Researcher: The target is the energy transducer TonB from Sphingomonadaceae: PPGIVQGGDIGAQMVAGKPPRYPIESRRKREQGTVVLALTLGLDGAVESLSIARSSGFARLDDAARDAVRGWRWRPMVRDGQPVRVRGVVEIPFVLRSDAA

The starting design is an antibody Fv: VH: EVQLVESGGGLVQPGGSLRLSCAASGFLLAFFPMHWVRQAPGKGLEWVASILPFQSLTYYADSVKGRFTISADTSKNTAYLQMNSLRAEDTAVYYCARGSSIASRGGLGYWGQGTLVTVSS VL: DIQMTQSPSSLSASVGDRVTITCRASQSINNYLAWYQQKPGKAPKLLIYSASSLQSGVPSRFSGSRSGTDFTLTISSLQPEDFATYYCQQRRLLRSTFGQGTKVEIK

Predicted starting complex, target first:
Amino acid sequence: PPGIVQGGDIGAQMVAGKPPRYPIESRRKREQGTVVLALTLGLDGAVESLSIARSSGFARLDDAARDAVRGWRWRPMVRDGQPVRVRGVVEIPFVLRSDAA
Amino acid sequence: EVQLVESGGGLVQPGGSLRLSCAASGFLLAFFPMHWVRQAPGKGLEWVASILPFQSLTYYADSVKGRFTISADTSKNTAYLQMNSLRAEDTAVYYCARGSSIASRGGLGYWGQGTLVTVSS
Amino acid sequence: DIQMTQSPSSLSASVGDRVTITCRASQSINNYLAWYQQKPGKAPKLLIYSASSLQSGVPSRFSGSRSGTDFTLTISSLQPEDFATYYCQQRRLLRSTFGQGTKVEIK
Repeated sequence: PPGIVQGGDIGAQMVAGKPPRYPIESRRKREQGTVVLALTLGLDGAVESLSIARSSGFARLDDAARDAVRGWRWRPMVRDGQPVRVRGVVEIPFVLRSDAA
Repeated sequence: EVQLVESGGGLVQPGGSLRLSCAASGFLLAFFPMHWVRQAPGKGLEWVASILPFQSLTYYADSVKGRFTISADTSKNTAYLQMNSLRAEDTAVYYCARGSSIASRGGLGYWGQGTLVTVSS
Repeated sequence: DIQMTQSPSSLSASVGDRVTITCRASQSINNYLAWYQQKPGKAPKLLIYSASSLQSGVPSRFSGSRSGTDFTLTISSLQPEDFATYYCQQRRLLRSTFGQGTKVEIK
């Protein structure tokens, strides 16, 4: 749609927020996976919409990622002198020590 | 803009200790896996240590395990490498690096310019 | 640990040549392979991630490919600024490993 810039993977560009918390029950049950979130940033860089684009396979991990990213903030994007809305994705990996040899 | 600046290198005797710092700007260090990679003079790249922020996990190469400790101080936006019981084979330029994304599997898109550590009698 | 065997260790080439460098992983790493360029006295620069994805700002003459555990970096037409040492890195495991490097020199 007009007025929305495609930002791709924008997780690395966030400027404020709290990291996701690895749920205690997920650690105990050794649940792992990556959550991919689709989101739209408003003109002020706050999250306007947020949804799960790809589940980790575990609702607790999906919820933890969504809860954290909902509060993240980005610097407003400016195109041609005007602030624009941004559509993007954020990947949140939940990894345990399984690859630490 | 993302910048990484290493410091703390120098000349040290075998058995000695040094602490390297990696000051980060342009991003919140607490959100990214951070890595130390070293390169001995005239040699290739060797991964040394990594710290994962979301998982509070650290990983070390076998050659440094038990002697080196990677850490981060999020209030100072700085990562550290504490190097103890240094040996001649630890002589190298030490780089800190950050992945291109907060996911741990991407490439290392950002590097500092390195700090030289020389271990000799 | 996963060993990365990189070949050749060095090569000489002329501007305009097509250059290929290979890395072989000692076990499956899927597509979790990165390629770096390093010039003397400088930090490495990421060229390719995920075996074939071009990093932003890297010229399109660089490409990467995978066949099983064999990975190839190709420079389609070598330019003067491409004389450097190239490294692969597996990132399947967080205990990552680099290949030993390939020095590309002007003929």

How does it sit on the target?

Modeller: All structures and binding outcomes here are computed, not measured. Numbering is sequential along each chain. VH makes the contacts. In CDR-H1, Phe31 lies against the target's Met14, Lys18, Pro19 and Trp72, and Phe32 against Ala12. In CDR-H2, Phe54 covers target Pro19, Pro20, Ile92 and Pro93, Gln55 meets Tyr22 and Val95 and hydrogen-bonds to the Pro93 backbone, and Leu57 rests on Leu96 and Arg97. CDR-H3 brings Ile102 to target Trp72.

Researcher: Call the best design at any moment the template. True or false: relative to it, VH L57N is predicted to favor binding.

Modeller: True, and this mutant becomes the template. Where leucine only leans on the target, asparagine hydrogen-bonds to the backbone of Val95, Leu96 and Arg97. VH Thr58 gains bonds to target Ser98 and Asp99, though VH Gln55 loses its bond to Pro93. The exposed backbone of this loop seems to welcome a polar partner.

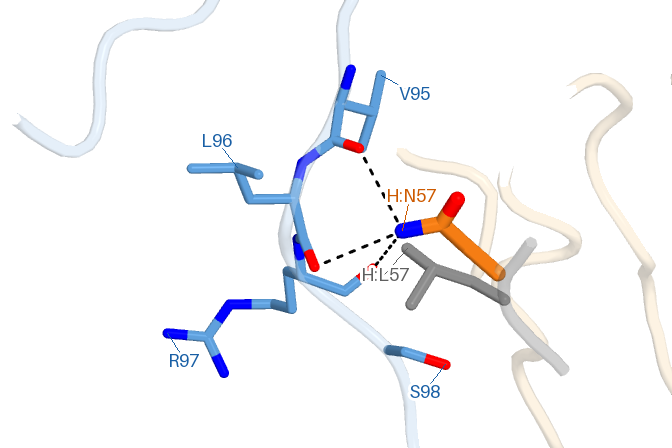
VH L57N beside target Val95 to Ser98, with the old side chain gray, the new one orange and target residues blue. Each close-up shows one of several predicted models, with close polar atoms joined by dashes; the description keeps to bonds found in a majority of the models.

Researcher: Can you tell me whether VH L28Y/Y59D makes a weaker predicted binder?

Modeller: Yes, far weaker, with no reliable pose. In the template, Leu28 in CDR-H1 only grazes target Met14 to Ala16, while Tyr59 in CDR-H2 lies along Arg97 to Asp99 and bonds to the Arg97 backbone. Aspartate might both forfeit that surface and repel Asp99, but the two swaps cannot be separated.

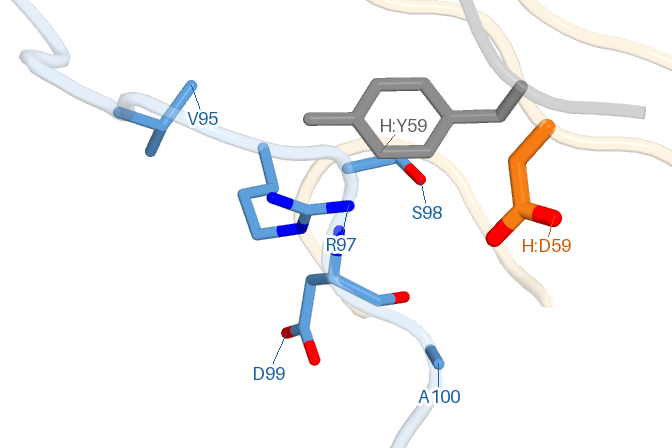
VH Y59D with target Val95 and Arg97 to Ala100.

Researcher: Would you expect VH F54S with VL L93D to loosen the hold?

Modeller: No, the predicted hold is about the same, so the template stays. Phe54 covers target Pro19 and Pro20, whereas serine hardly reaches Pro19. VH Gln55 gains bonds to the backbone of target Pro93 and Val95, which may compensate. Neither residue at VL 93, in CDR-L3, makes lasting contact.

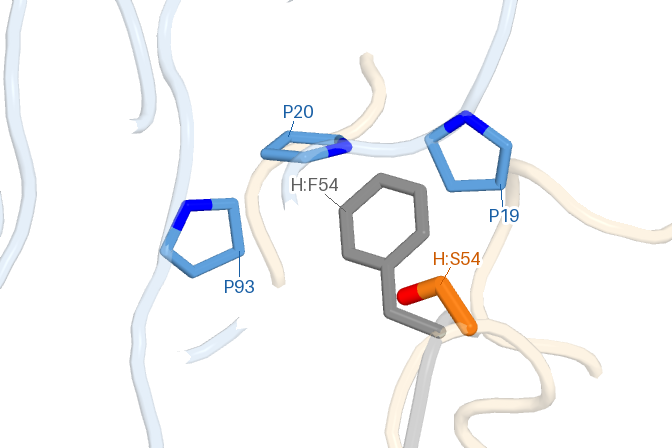
VH F54S near target Pro19, Pro20 and Pro93.

Researcher: Claim: the VH N57A mutant and the template are predicted to bind about equally.

Modeller: False; the mutant is much worse and cannot be placed with confidence. Alanine's methyl cannot make asparagine's hydrogen bonds to target Val95 through Arg97, and it offers less surface than the original leucine. Having neither is the likely problem.

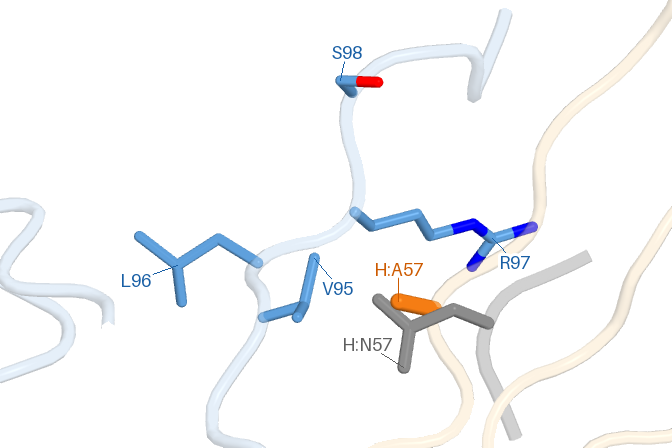
VH N57A alongside target Val95 to Ser98.

Researcher: Does VH F31P/N57R compromise predicted recognition?

Modeller: Yes, severely, and no dependable pose emerges. The mutant gives up both the Phe31 ring, against target Met14, Lys18, Pro19 and Trp72, and the Asn57 amide. Proline also restricts the backbone and might distort CDR-H1, but this pair alone cannot tell us which swap is responsible.

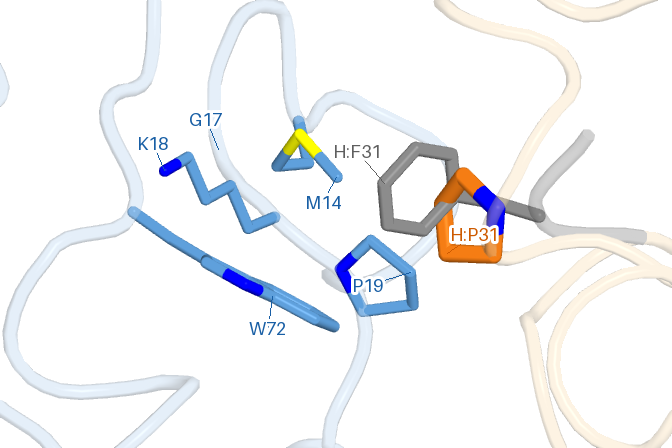
VH F31P with target Met14, Gly17, Lys18, Pro19 and Trp72.

Researcher: Does VH Y59F reduce the computed affinity?

Modeller: Yes, it seems to decrease. The ring still rests on target Arg97 and Ser98, but without the hydroxyl it loses the Arg97 backbone bond, along with the Asp99 contact. The salt bridge from VH Lys65 to Asp99 also goes. I infer that the hydroxyl helps secure this loop.

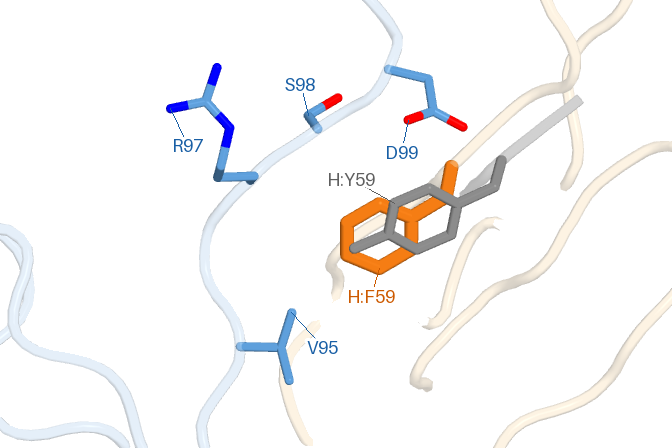
VH Y59F beside target Val95, Arg97, Ser98 and Asp99.

Researcher: True or false: VH Y59H would favor binding in the model.

Modeller: False; it is predicted to disfavor binding strongly, leaving no trustworthy pose. Histidine can hydrogen-bond, but it is shorter than tyrosine and has less nonpolar surface than phenylalanine. It may manage neither the bond to the target's Arg97 backbone nor the packing along that loop.

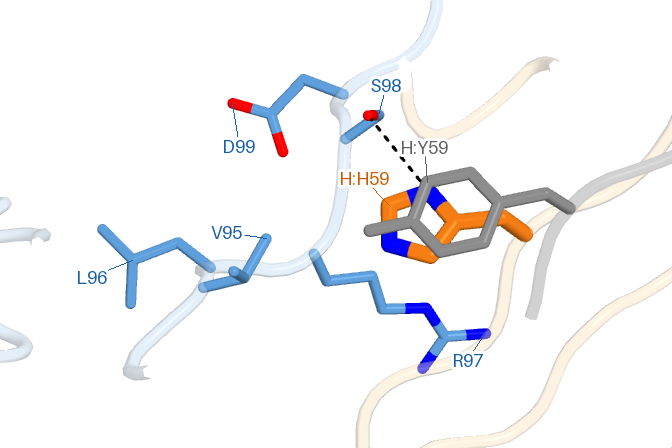
VH Y59H next to target Val95 to Asp99.

Researcher: I wonder whether VH F54H makes this a weaker binder.

Modeller: Yes, weaker as modelled. Histidine keeps the contacts with target Pro19 and Pro20 and even adds a bond to the Pro20 backbone. VH Asn57 loses its bond to target Leu96, but that also happens in the Ser54 double mutant, which holds level. The contacts do not explain this drop.

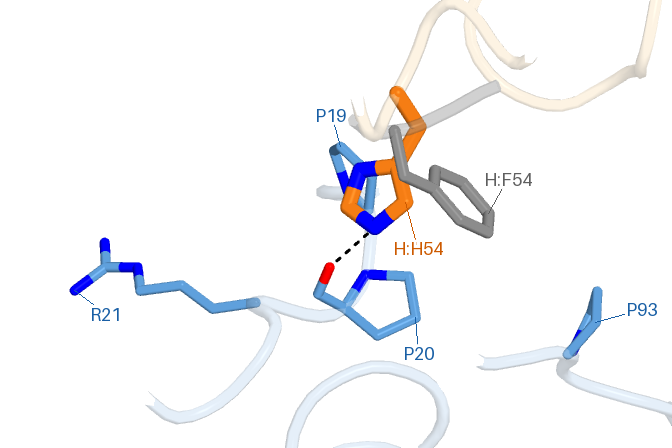
VH F54H with target Pro19, Pro20, Arg21 and Pro93.

Researcher: Would you expect VH A30S to loosen the hold?

Modeller: No, it is predicted to tighten it, and Ser30 joins Asn57 in the template. Neither alanine nor serine at this CDR-H1 position touches the target consistently. However, VH Leu28 now settles on target Met14, and VH Asn57 on Val95. The benefit looks indirect, perhaps through the way the loop sits.

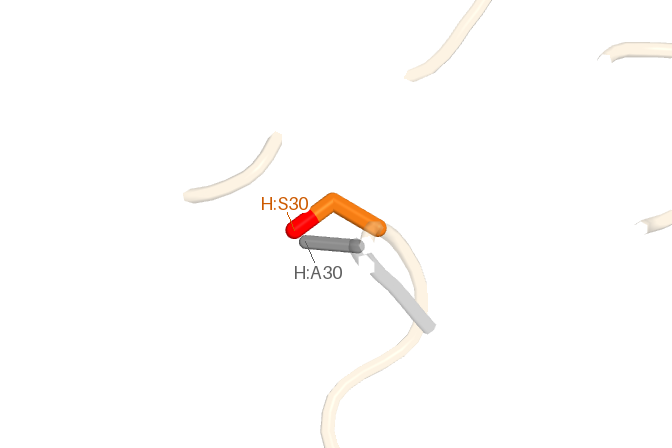
VH A30S, with no target residue near enough to draw.

Researcher: Claim: the VH S100E mutant and the template bind about equally in the prediction.

Modeller: False; the mutant comes out far worse. Serine and glutamate at this CDR-H3 position both merely brush target Ala12, so the contacts give no explanation. A longer, negatively charged side chain might unsettle the loop, but that is conjecture.

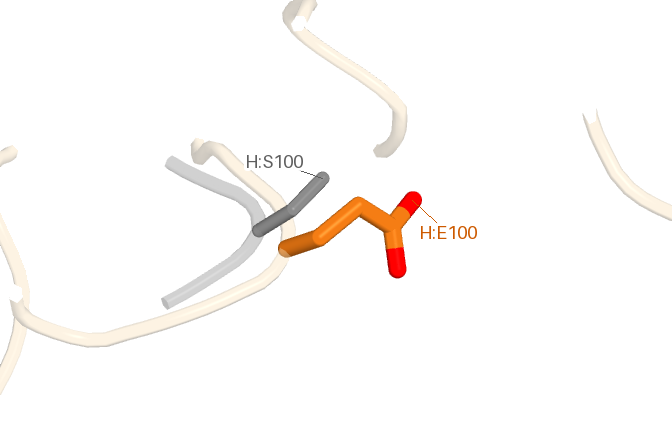
VH S100E, with no target residue within drawing range.

Researcher: Does VH F31E/A103H compromise recognition?

Modeller: Yes, predicted recognition suffers greatly, and the pose is uncertain. Glutamate brings a charge to the largely nonpolar patch of target Met14, Pro19 and Trp72 that Phe31 covers. Histidine adds bulk where Ala103, in CDR-H3, sits against target Glu91. Either or both could be costly.

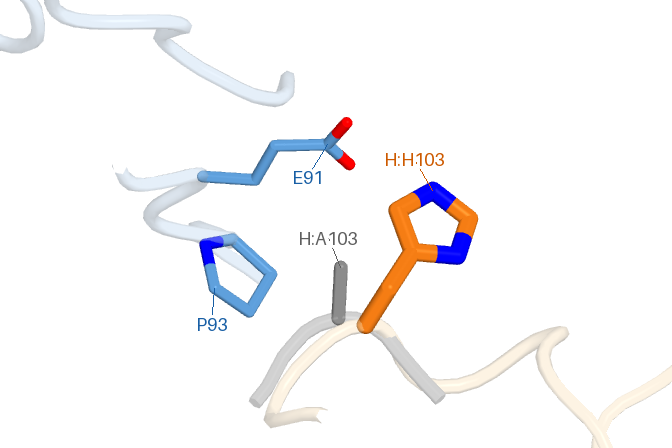
VH A103H laid onto the template's pose, with target Glu91 and Pro93.

Researcher: Does VH S101W reduce affinity?

Modeller: Yes, computed affinity decreases. Serine only skims target Asp9, while tryptophan reaches Gly11, Met14, Trp72 and Val90, and VH Arg98 gains a salt bridge to Asp9. But VH Phe32, Ile102 and Ala103 lose their contacts with target Ala12, Gly11 and Glu91, respectively. The large ring seems to win its place at its neighbors' expense.

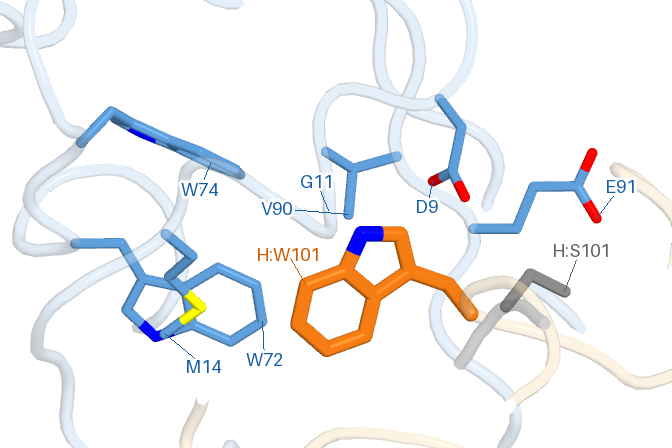
VH S101W among target Asp9, Gly11, Met14, Trp72, Trp74, Val90 and Glu91.

Researcher: True or false: relative to the template, VH F31I/N57R is predicted to favor binding.

Modeller: True, and both swaps enter the template. Isoleucine keeps target Met14, Pro19 and Trp72 while letting go of Gly17 and Lys18. Arginine trades asparagine's spread of backbone bonds for bonding and packing at Leu96, and VH Thr58 loses its bonds to Ser98 and Asp99. Meanwhile VH Ser30 reaches target Pro19, and VH Phe54 leaves Trp72 but gains Pro93 and a bond from its backbone to Arg27. Neither swap can take sole credit. Since Arg57 is accommodated here, proline becomes the likelier culprit in F31P/N57R, although that mutant also lacks Ser30.

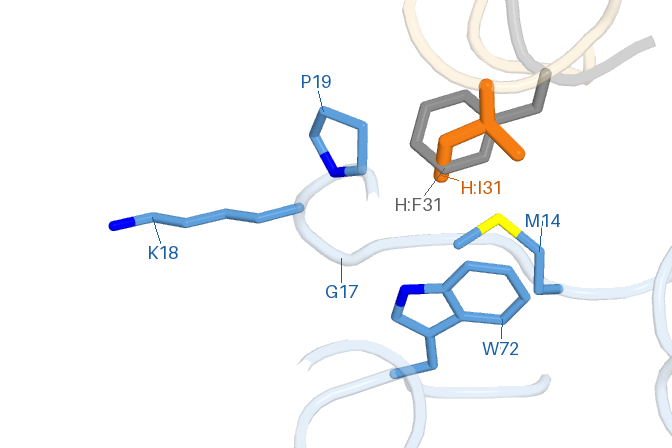
VH F31I with target Met14, Gly17, Lys18, Pro19 and Trp72.

Researcher: On this template, does VH S101W make a weaker binder?

Modeller: Yes, a far weaker one by prediction, with no credible pose. The serine it replaces has only glancing contact with target Asp9 and Ala12. Tryptophan costs something on both templates, which suggests there is too little room for it.

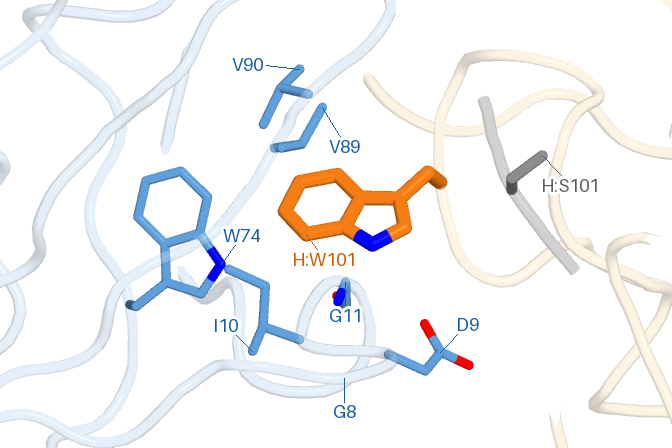
VH S101W near target Gly8 to Gly11, Trp74, Val89 and Val90.

Researcher: Would you expect VH F54S by itself to loosen the hold?

Modeller: Yes, the modelled hold loosens greatly. Phe54 now spans target Pro19, Pro20, Ile92, Pro93 and Phe94, and serine retains only Pro19. The bonds from the VH 54 and 55 backbone to target Arg27 also disappear. The earlier Ser54 mutant carries a VL swap too, so the comparison is imperfect, but the ring probably matters more now that it covers more of the target.

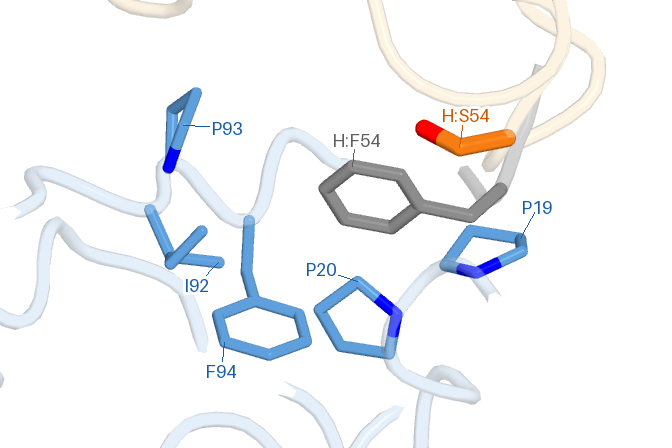
VH F54S with target Pro19, Pro20, Ile92, Pro93 and Phe94.

Researcher: Claim: the VH R98N mutant and the template have about equal predicted binding.

Modeller: False; the mutant is far worse. Arg98, at the base of CDR-H3, scarcely meets target Ala12, and asparagine makes no stable contact. Yet the pose shifts, and despite some new contacts, VH Ser30 leaves target Pro19, VH Leu52 leaves Val95, and VH Phe54 loses its bond to Arg27. The arginine may support the loops' arrangement from within.

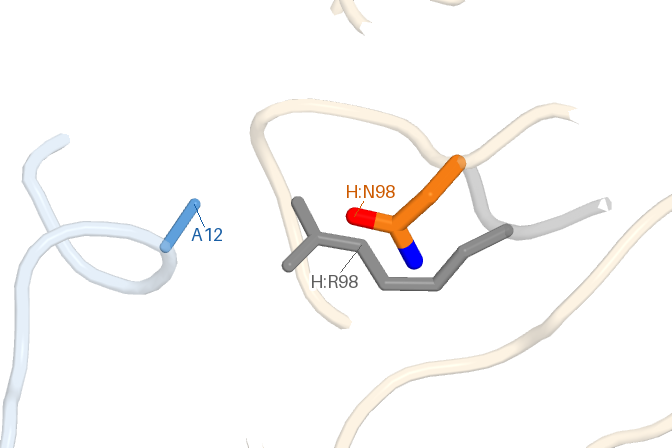
VH R98N near target Ala12.

Researcher: Does VH S100N/A103S compromise recognition?

Modeller: No, predicted recognition is essentially unaffected, and the template stays. Before and after, position 100 grazes target Ala12, and position 103 grazes Glu91 and Pro93. VH Arg105 loses its salt bridge to Glu91 with no evident net cost. These modest, uncharged replacements seem tolerated, at least together.

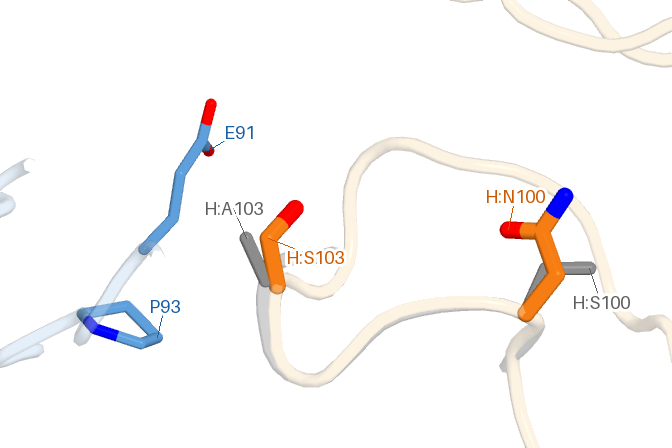
VH S100N/A103S with target Glu91 and Pro93.

Researcher: Does VH I102F reduce affinity?

Modeller: Yes, predicted affinity falls sharply. Both side chains touch target Gly11, Trp72 and Pro93, but the contacts of VH Ser30 with Pro19, Leu52 with Val95 and Phe54 with Arg27 are lost. The bigger ring may prop the other loops away from the target.

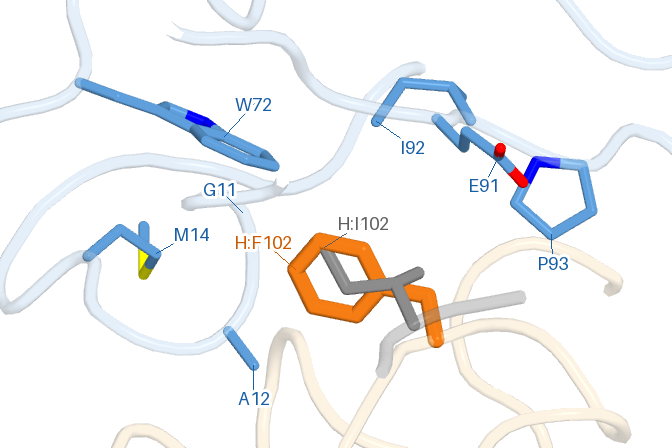
VH I102F among target Gly11, Ala12, Met14, Trp72, Glu91, Ile92 and Pro93.

Researcher: Which design comes out best overall?

Modeller: The one carrying VH A30S/F31I/L57R, predicted to bind far better than the start, with a confidently modelled interface: VH: EVQLVESGGGLVQPGGSLRLSCAASGFLLSIFPMHWVRQAPGKGLEWVASILPFQSRTYYADSVKGRFTISADTSKNTAYLQMNSLRAEDTAVYYCARGSSIASRGGLGYWGQGTLVTVSS VL: DIQMTQSPSSLSASVGDRVTITCRASQSINNYLAWYQQKPGKAPKLLIYSASSLQSGVPSRFSGSRSGTDFTLTISSLQPEDFATYYCQQRRLLRSTFGQGTKVEIK

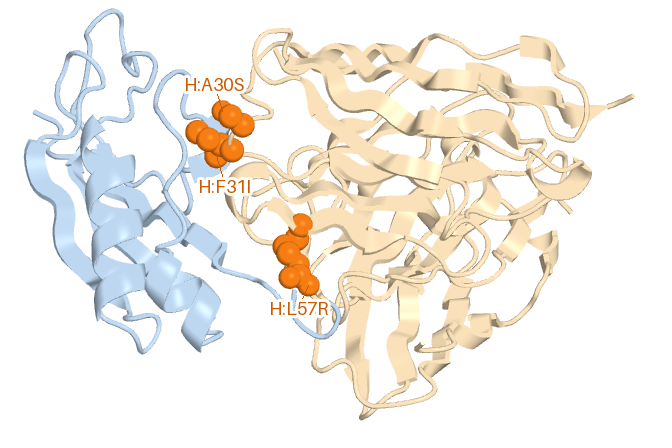
The final complex, with the target pale blue, the binder pale orange and side chains that differ from the start as orange spheres.

Researcher: What does this target want from a binder?

Modeller: The predictions favor nonpolar side chains of the right size on the patch around target Met14, Pro19, Trp72 and Pro93. That means isoleucine or phenylalanine at VH 31, phenylalanine at 54 and isoleucine at 102, helped by serine at 30. Along target Val95 to Asp99, they favor side chains that hydrogen-bond to backbone: tyrosine at VH 59, and asparagine at 57, or arginine when paired with Ile31. VH Gln55 bonds to target Pro93, and VL Arg92 to Arg95 line Ser98 to Ala100, though those contacts are largely untested.

The predictions also favor keeping VH Arg98, despite its scant contact. They argue against alanine at VH 57, replacing Tyr59, shrinking Phe54 in the final design, glutamate at 100, and large rings at 101 or 102. Proline and glutamate at 31 are suspect, though seen only in paired swaps. A new contact seems worth having only if the rest of the interface stays well seated.